The starting design is an 86-residue helical minibinder set against a protein tyrosine phosphatase from Halobacteria.

Target sequence: MNVAFVCVQNAGRSQMAAAFAERERVNRTLEGEITVVTGGTQPAERVHEEVIDVMAEREIDLSERTPREITPEELRDCDYVVTMGCSAEGVCPATWSGENRDWGLEDPHGTGRETVREIRDEIETRVRDLFDELESGR

Starting binder sequence: SKEIARLRREARREVRFARAMFMFYLERELRNGKEEAKKIKSKKERKAFLKKVIKELKAIRKEFEKIIAAFAKEEFGKLDAIARAQ

Predicted starting complex, target first:
């Protein structure tokens, strides 16, 4: 099963989501069952510094992560695709199908350290809830 | 039959892929609109601009939903008819 976490720059929300998902995958012994994919549609050059800082508070090191473009071929092979922001403005639904979801998260870039922590914490909760759902569907 | 089941899985995968690509388009365009709005100094004009962007994106999304619904109806309808004939 391939699960994708995607935002525009792949330098904030989707990097945090992928990192928490990798941790949940390991903690639940799902390495043989679930593959985590992440990327962006217009990747930045680097993960945002404030994102690196707040993830380090959770003992997750993103400093060597490089934002990347996710390819159409990778998306076609994904079983679940999570986008990060368009439902917050009502532009897209939070769920179009069980496998296409948008979490409606604010872009953390330039929002201040405390706001970035709040976004991080919401992502951690949503990733945990997603993995609970994926395990119960087995 | 195994072939019909395979064709249904492929059709579902293509619908999922099309929706994912379109969600990416919507999210990117929304971000671009917000970045353009920041260049507008008047708070009133900034809000009006962003509201127009959001309205346009919602209209585009509704047209896409019609297209994907029509595709799904056609493809799954054909596969259902074949399955009933077996």
């Amino acid at each position: 099963m391939n699960v994708a976490f995607v935002c525009v720059q792949n330098a904030g929300r989707s990097q945090m989501a992928a990192a928490f998902a990798e941790r949940e995958r390991v903690n639940r012994t799902l390495e043989g069952e679930i593959t985590v994919v992440t990327g962006g549609t217009q990747p930045a050059e680097r993960v945002h510094e404030e994102v690196i800082d707040v993830m380090a508070e959770r003992e997750i090191d993103l400093s060597e992560r490089t934002p990347r473009e996710i390819t159409p071929e990778e998306l076609r092979d994904c079983d679940y695709v999570v986008t990060m922001g368009c439902s917050a403005e009502g532009v897209c639904p939070a769920t179009w199908s069980g496998e296409n979801r948008d979490w409606g998260l604010e872009d953390p870039h330039g929002t201040g350290r405390e706001t970035v922590r709040e976004i991080r914490d919401e992502i951690e909760t949503r990733v945990r809830d997603l993995f609970d759902e994926l395990e119960s569907g087995r | 039959s195994k072939e019909i089941a395979r064709l249904r899985r492929e059709a579902r995968r293509e619908v999922r892929f099309a929706r994912a690509m379109f969600m990416f388009y919507l999210e990117r365009e929304l971000r671009n609109g917000k970045e353009e709005a920041k260049k507008i100094k008047s708070k009133k004009e900034r809000k009006a601009f962003l509201k127009k962007v959001i309205k346009e994106l919602k209209a585009i999304r509704k047209e896409f939903e019609k297209i994907i619904a029509a595709f799904a109806k056609e493809e799954f309808g054909k596969l259902d008819a074949i399955a009933r004939a077996q």

All structures and binding changes here are computed predictions, not laboratory measurements.

Helix 1 of the binder makes most of the contacts. Its F17, A20 and F24 cover a largely hydrophobic patch that includes target P72, L75 and V81, while its E27 hydrogen-bonds to the backbone of target M84 and G85. Both binder helices meet the target loop running from E89 to W96. Each variant is built on, and compared with, the current lead, meaning the best design so far.

## Variant 1: R19E

With R19E, the binder is predicted to bind more tightly. In helix 1, arginine only rested against target W96. Glutamate keeps that contact, touches target T95, and hydrogen-bonds to target N100 and the W96 backbone. These added bonds plausibly explain the gain, and R19E is carried forward.

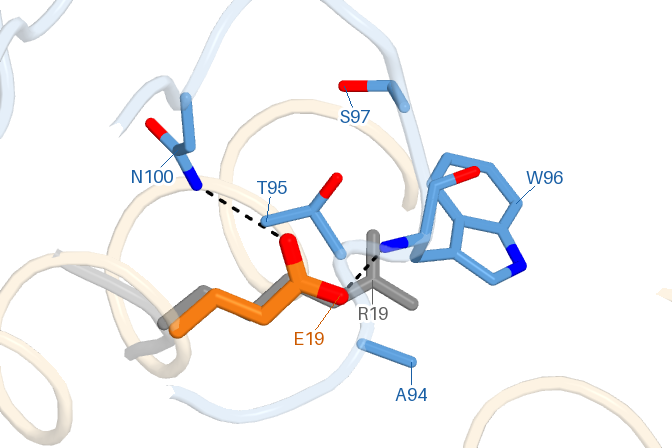
R19E beside target T95, W96 and N100, with the old side chain gray, the new one orange and target residues blue. Throughout, dashed lines are the polar contacts of just the one model drawn; the text counts only contacts that most of the models share.

## Variant 2: V15Y and R61Y

Predicted affinity after V15Y and R61Y stands far below that of the current lead. Binder V15 touched target W96, while R61, in helix 2, lay against target C92 and P93 and hydrogen-bonded to the G90 backbone. The variant has no reliable bound arrangement. Either bulky ring could disturb this loop, so the cause remains open.

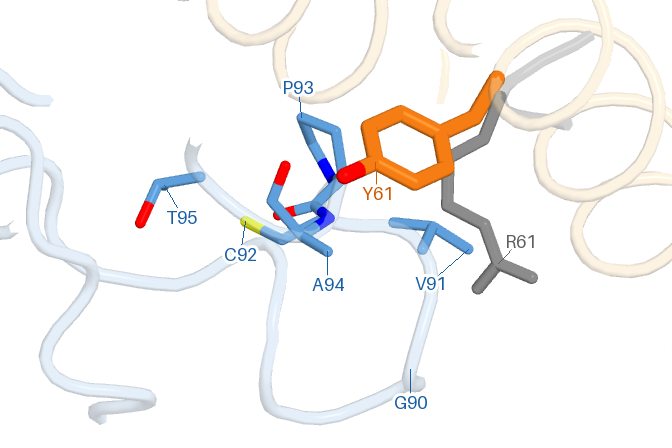
R61Y, overlaid on the earlier pose, near target G90, C92 and P93.

## Variant 3: A20M

Compared with the current lead, A20M produces looser predicted binding. The helix 1 alanine sat against target V81. Methionine also reaches target L75 and W96, but binder F17 loses its own contact with L75, suggesting that the longer side chain crowds a neighbor.

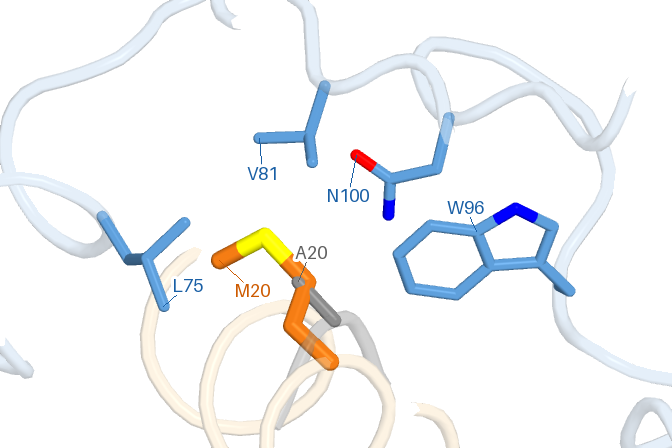
A20M among target L75, V81 and W96.

## Variant 4: R28S

The binder bearing R28S is expected to stick far worse than the current lead. This helix 1 arginine leaned on target Q42, and the serine variant cannot be placed with confidence. Serine may be too short to reach, though that contact alone hardly explains so large a drop.

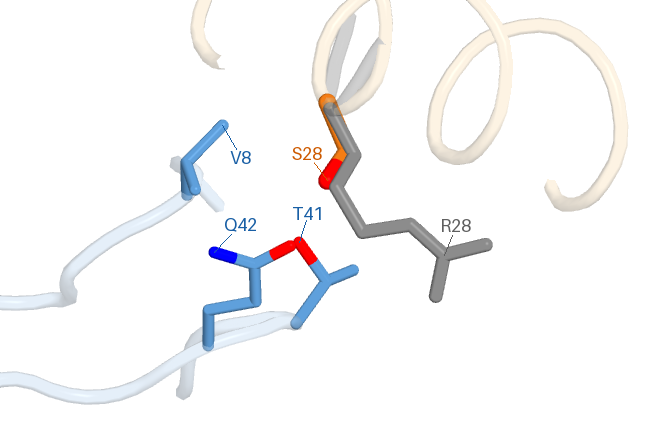
R28S, overlaid on the earlier pose, near target V8, T41 and Q42.

## Variant 5: M23Y and L57I

With M23Y and L57I, the modelled binder holds far less tightly. Binder M23 nestled among target T83, P93 and N100 through D102, and L57 in helix 2 touched target V91. No dependable pose emerges. A rigid ring may not fit where flexible methionine did, but isoleucine's different branching could also matter.

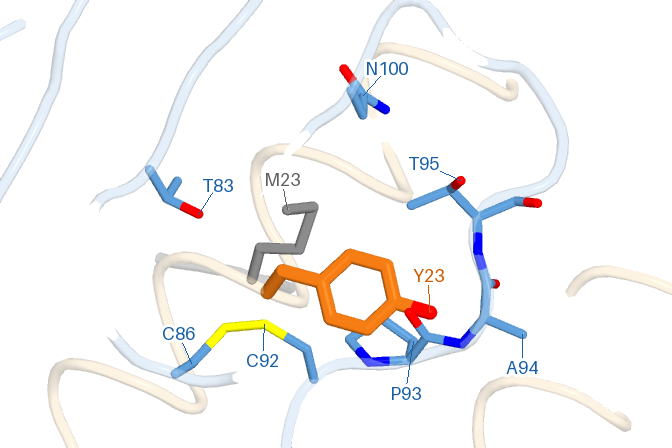
M23Y, overlaid on the earlier pose, among target T83, P93 and N100.

## Variant 6: L26T

Computed affinity after L26T stands below that of the current lead. The helix 1 leucine only grazed target V91, C92 and P93. Threonine settles against V91, but binder F17, A20 and M23 lose target L75, V81 and R101, respectively. The helix may shift at a cost that new contacts elsewhere do not repay.

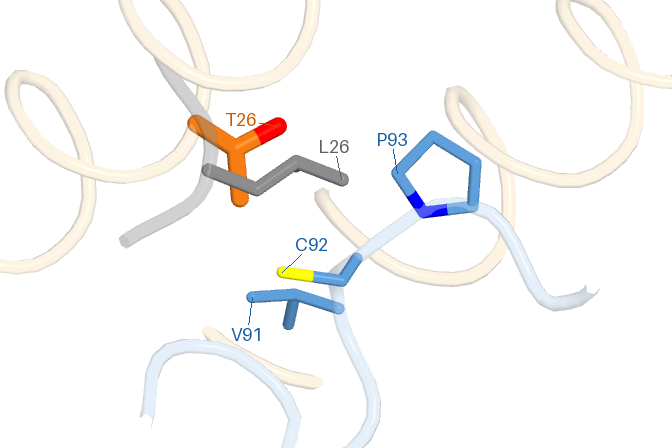
L26T beside target V91, C92 and P93.

## Variant 7: A72E

A72E produces predicted binding roughly equivalent to the current lead's, and is not kept. The helix 2 alanine touched target W96, whereas glutamate just brushes target S97. Hydrogen bonds are both gained and lost elsewhere, perhaps cancelling out.

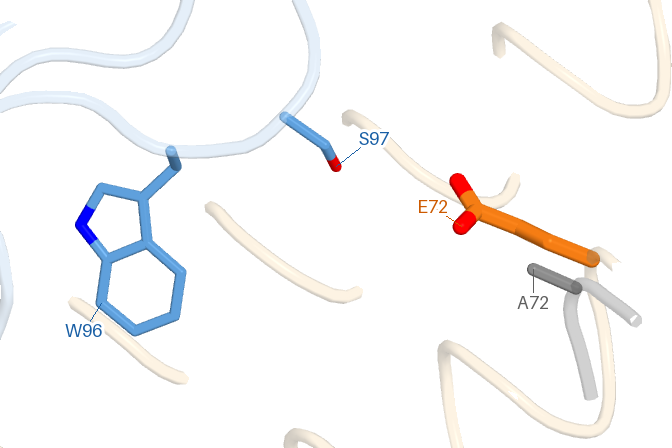
A72E near target W96 and S97.

## Variant 8: L79V

The binder bearing L79V is predicted to stick far worse than the current lead. Binder L79, in helix 2, had no consistent target contact, and the variant's placement is uncertain. Contacts do not explain this result, although valine's weaker preference for helices could unsettle the fold.

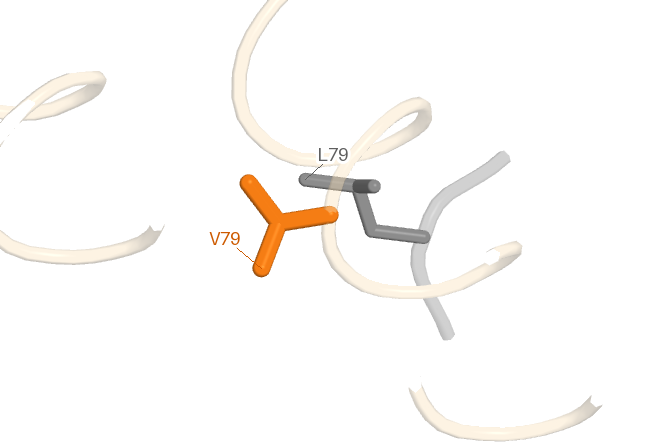
L79V, with no target residue close enough to be drawn.

## Variant 9: R31Y

With R31Y, the binder is expected to bind more tightly, and the mutation is carried forward. Like arginine at this helix 1 position, tyrosine lies against target V8 and Q9 and hydrogen-bonds to Q9. The unchanged partners leave the gain unexplained, though a stiffer side chain may give up less freedom on binding.

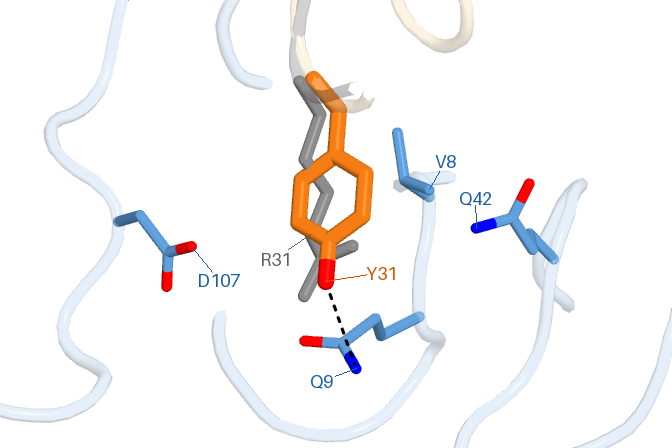
R31Y beside target V8, Q9 and Q42.

## Variant 10: F24V

Predicted affinity after F24V stands above that of the current lead, so this mutation is also kept. Valine retains phenylalanine's contacts with target V6, T41 and L75 but gives up V81 and T83. Binder M21 now reaches target P72, so removing bulk may let helix 1 seat better.

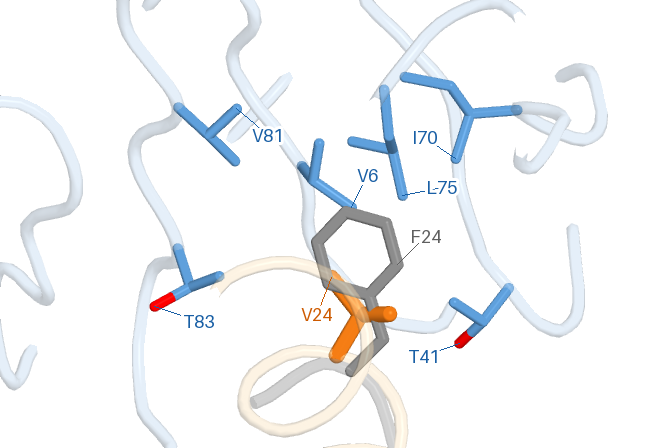
F24V among target V6, T41, L75, V81 and T83.

## Variant 11: F17L and L26F

Compared with the current lead, F17L and L26F produce far looser predicted binding, with no trustworthy pose. In helix 1, F17 covered target P72, L75 and R76, while L26 skimmed target V91 and P93. Losing a ring at the first site or adding one at the second could be responsible.

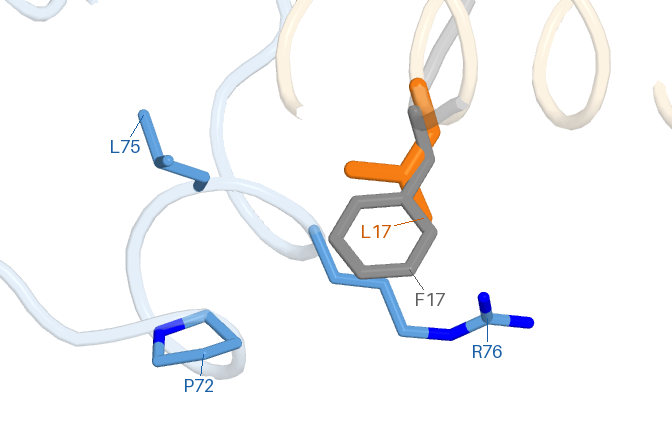
F17L, overlaid on the earlier pose, beside target P72, L75 and R76.

## Variant 12: M21L

The binder bearing M21L is predicted to stick about as well as the current lead. Both side chains reach from helix 1 to target P72, whose nonpolar ring seems to accept either. The lead retains methionine.

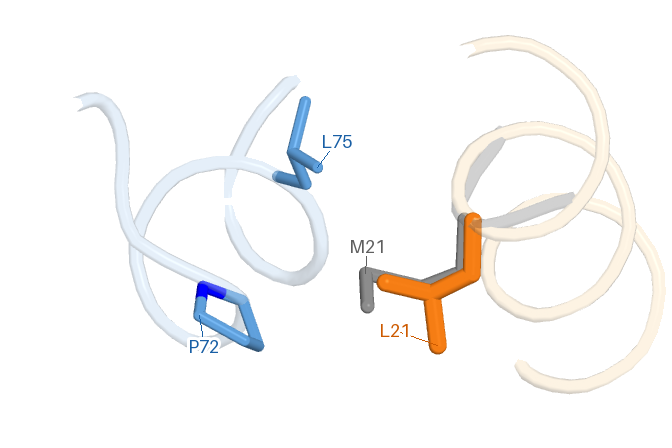
M21L near target P72 and L75.

## Variant 13: A20V

With A20V, the modelled binder holds less tightly. Valine adds target L75 to alanine's contact with V81. Despite other gains, binder R16 loses target D79 and its backbone hydrogen bond to target N100. As with methionine, extra bulk here seems to displace neighboring contacts.

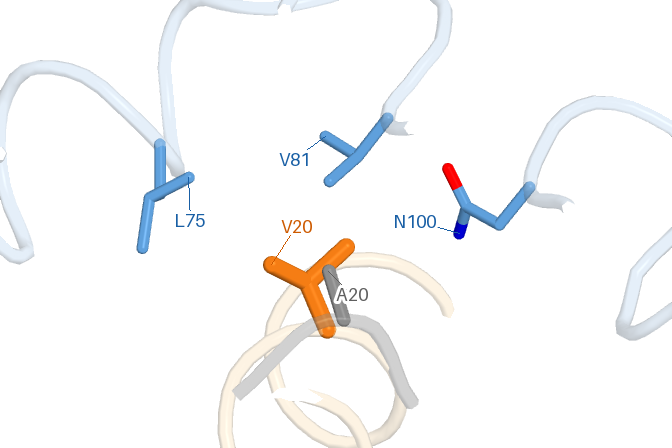
A20V among target L75, V81 and N100.

## Variant 14: M21R

Computed affinity after M21R stands far below that of the current lead. Methionine rested on target P72, but the arginine variant finds no convincing placement. Since leucine was tolerated, a long, charged side chain probably suits this nonpolar spot poorly.

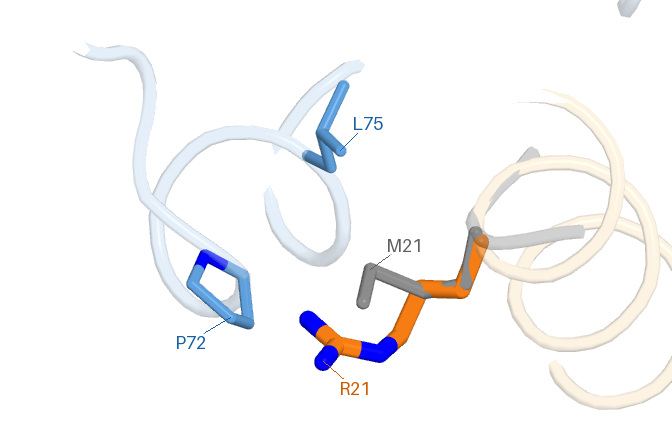
M21R, overlaid on the earlier pose, near target P72 and L75.

## Variant 15: F17Y and L26F

F17Y and L26F produce far looser predicted binding than the current lead shows, and the pose is unresolved. Tyrosine adds a hydroxyl to the ring that covered target P72, L75 and R76. Because L26F also appears in variant 11, crowding near target V91 and P93 could explain both results, but neither isolates it.

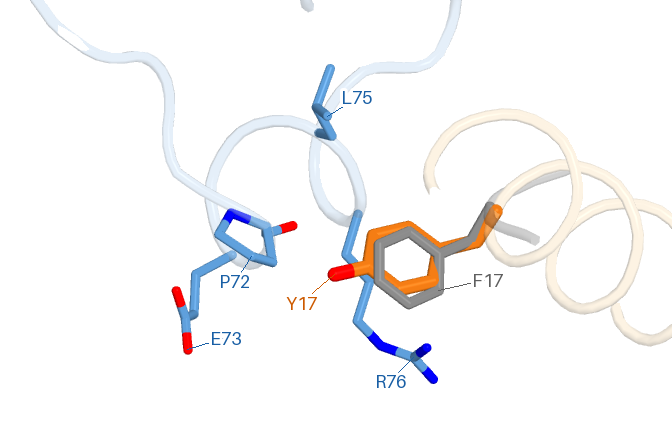
F17Y, overlaid on the earlier pose, beside target P72, E73, L75 and R76.

## Variant 16: E19Q and I60V

The binder bearing E19Q and I60V is expected to stick about as well as the current lead. Glutamine still touches target W96 and hydrogen-bonds to target N100, but loses T95 and the W96 backbone bond, suggesting that the negative charge is dispensable. Binder position 60, in helix 2, has no lasting target contact with either side chain. Neither mutation is adopted here.

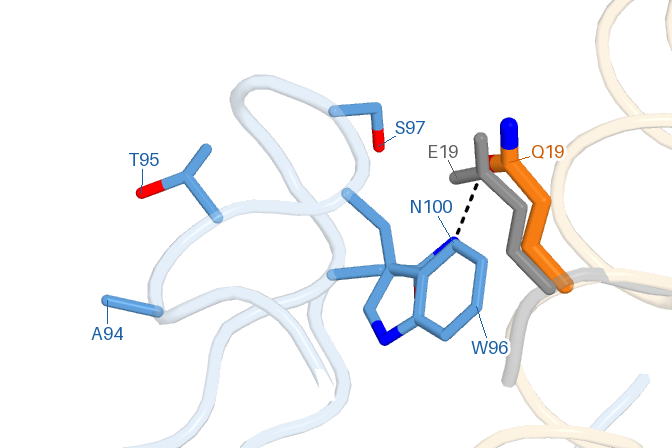
E19Q beside target T95, W96 and N100.

## Variant 17: E27I and Y31L

With E27I and Y31L, the binder is predicted to bind far less tightly. Both helix 1 positions still touch target V8, but isoleucine loses glutamate's hydrogen bond to the target G85 backbone, and leucine loses tyrosine's to target Q9. These losses may outweigh any relief from removing a negative charge near target D102, although the mutations cannot be judged separately.

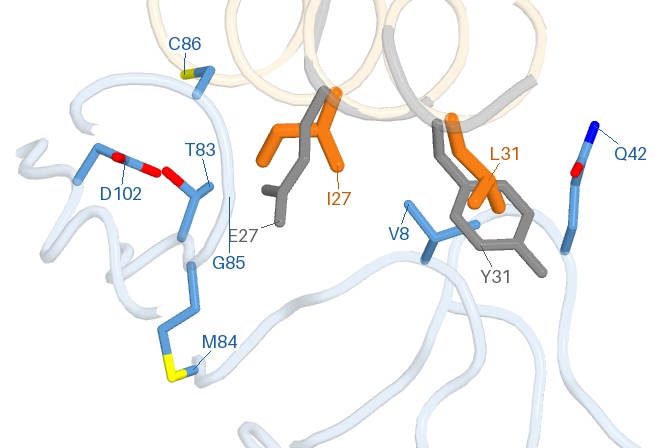
E27I and Y31L near target V8, G85, C86 and D102.

## Variant 18: E19Q and F22A

Predicted affinity after E19Q and F22A stands above that of the current lead, and both are carried forward. Glutamine keeps the hydrogen bond to target N100 and trades the W96 backbone bond for one to target S97. Nearby in helix 1, F22 scarcely reached target P93, whereas A22 meets target W96, as binder M23 now does. Removing the ring may let the loop settle closer, but F22A is not tested alone.

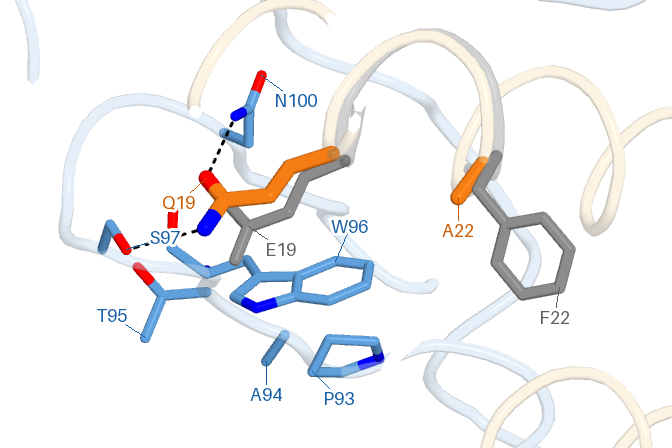
E19Q and F22A beside target P93, W96, S97 and N100.

## Variant 19: F17R

Compared with the current lead, F17R produces far looser predicted binding and no credible pose. Phenylalanine offered a nonpolar face to target P72, L75 and R76. Arginine likely spoils that fit while bringing a positive charge close to target R76.

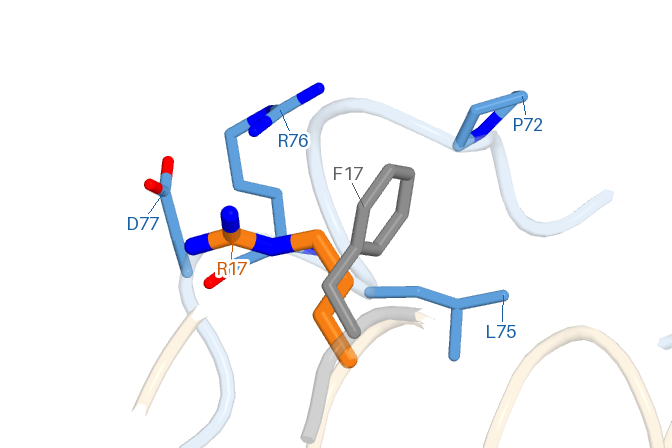
F17R, overlaid on the earlier pose, beside target P72, L75, R76 and D77.

## What this target wants

The best design is variant 18, which differs from the start by R19Q, F22A, F24V and R31Y. It is predicted to bind far better than the start, with a confidently modelled interface.

Final binder sequence: SKEIARLRREARREVRFAQAMAMVYLERELYNGKEEAKKIKSKKERKAFLKKVIKELKAIRKEFEKIIAAFAKEEFGKLDAIARAQ

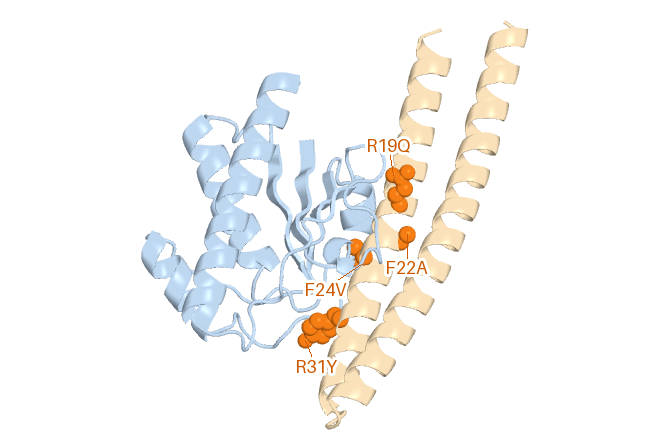
The final complex, with the target pale blue, the binder pale orange and side chains that differ from the start as orange spheres.

The predictions favor an interface carried by binder helix 1, with carefully sized nonpolar side chains. These are F17 against target P72, L75 and R76, a small A20 against target V81, methionine or leucine at 21, and valine in preference to phenylalanine at 24. Leucine is preferred to threonine at 26.

Around that core, they favor hydrogen-bonding side chains: glutamine or glutamate at binder position 19 for target N100, and tyrosine at 31 for target Q9. Glutamine at 19 does best alongside alanine at 22. Binder M23, E27 and helix 2's R61 also look worth keeping, the first for flexible packing and the others for bonds to target loop backbone, though that evidence comes from paired mutations.

In the binder, the predictions disfavor extra bulk at 20, arginine at 17 or 21, serine at 28, both combinations containing L26F, and making 27 and 31 nonpolar together. They also favor leucine over valine at 79, even though that position makes no steady contact with the target.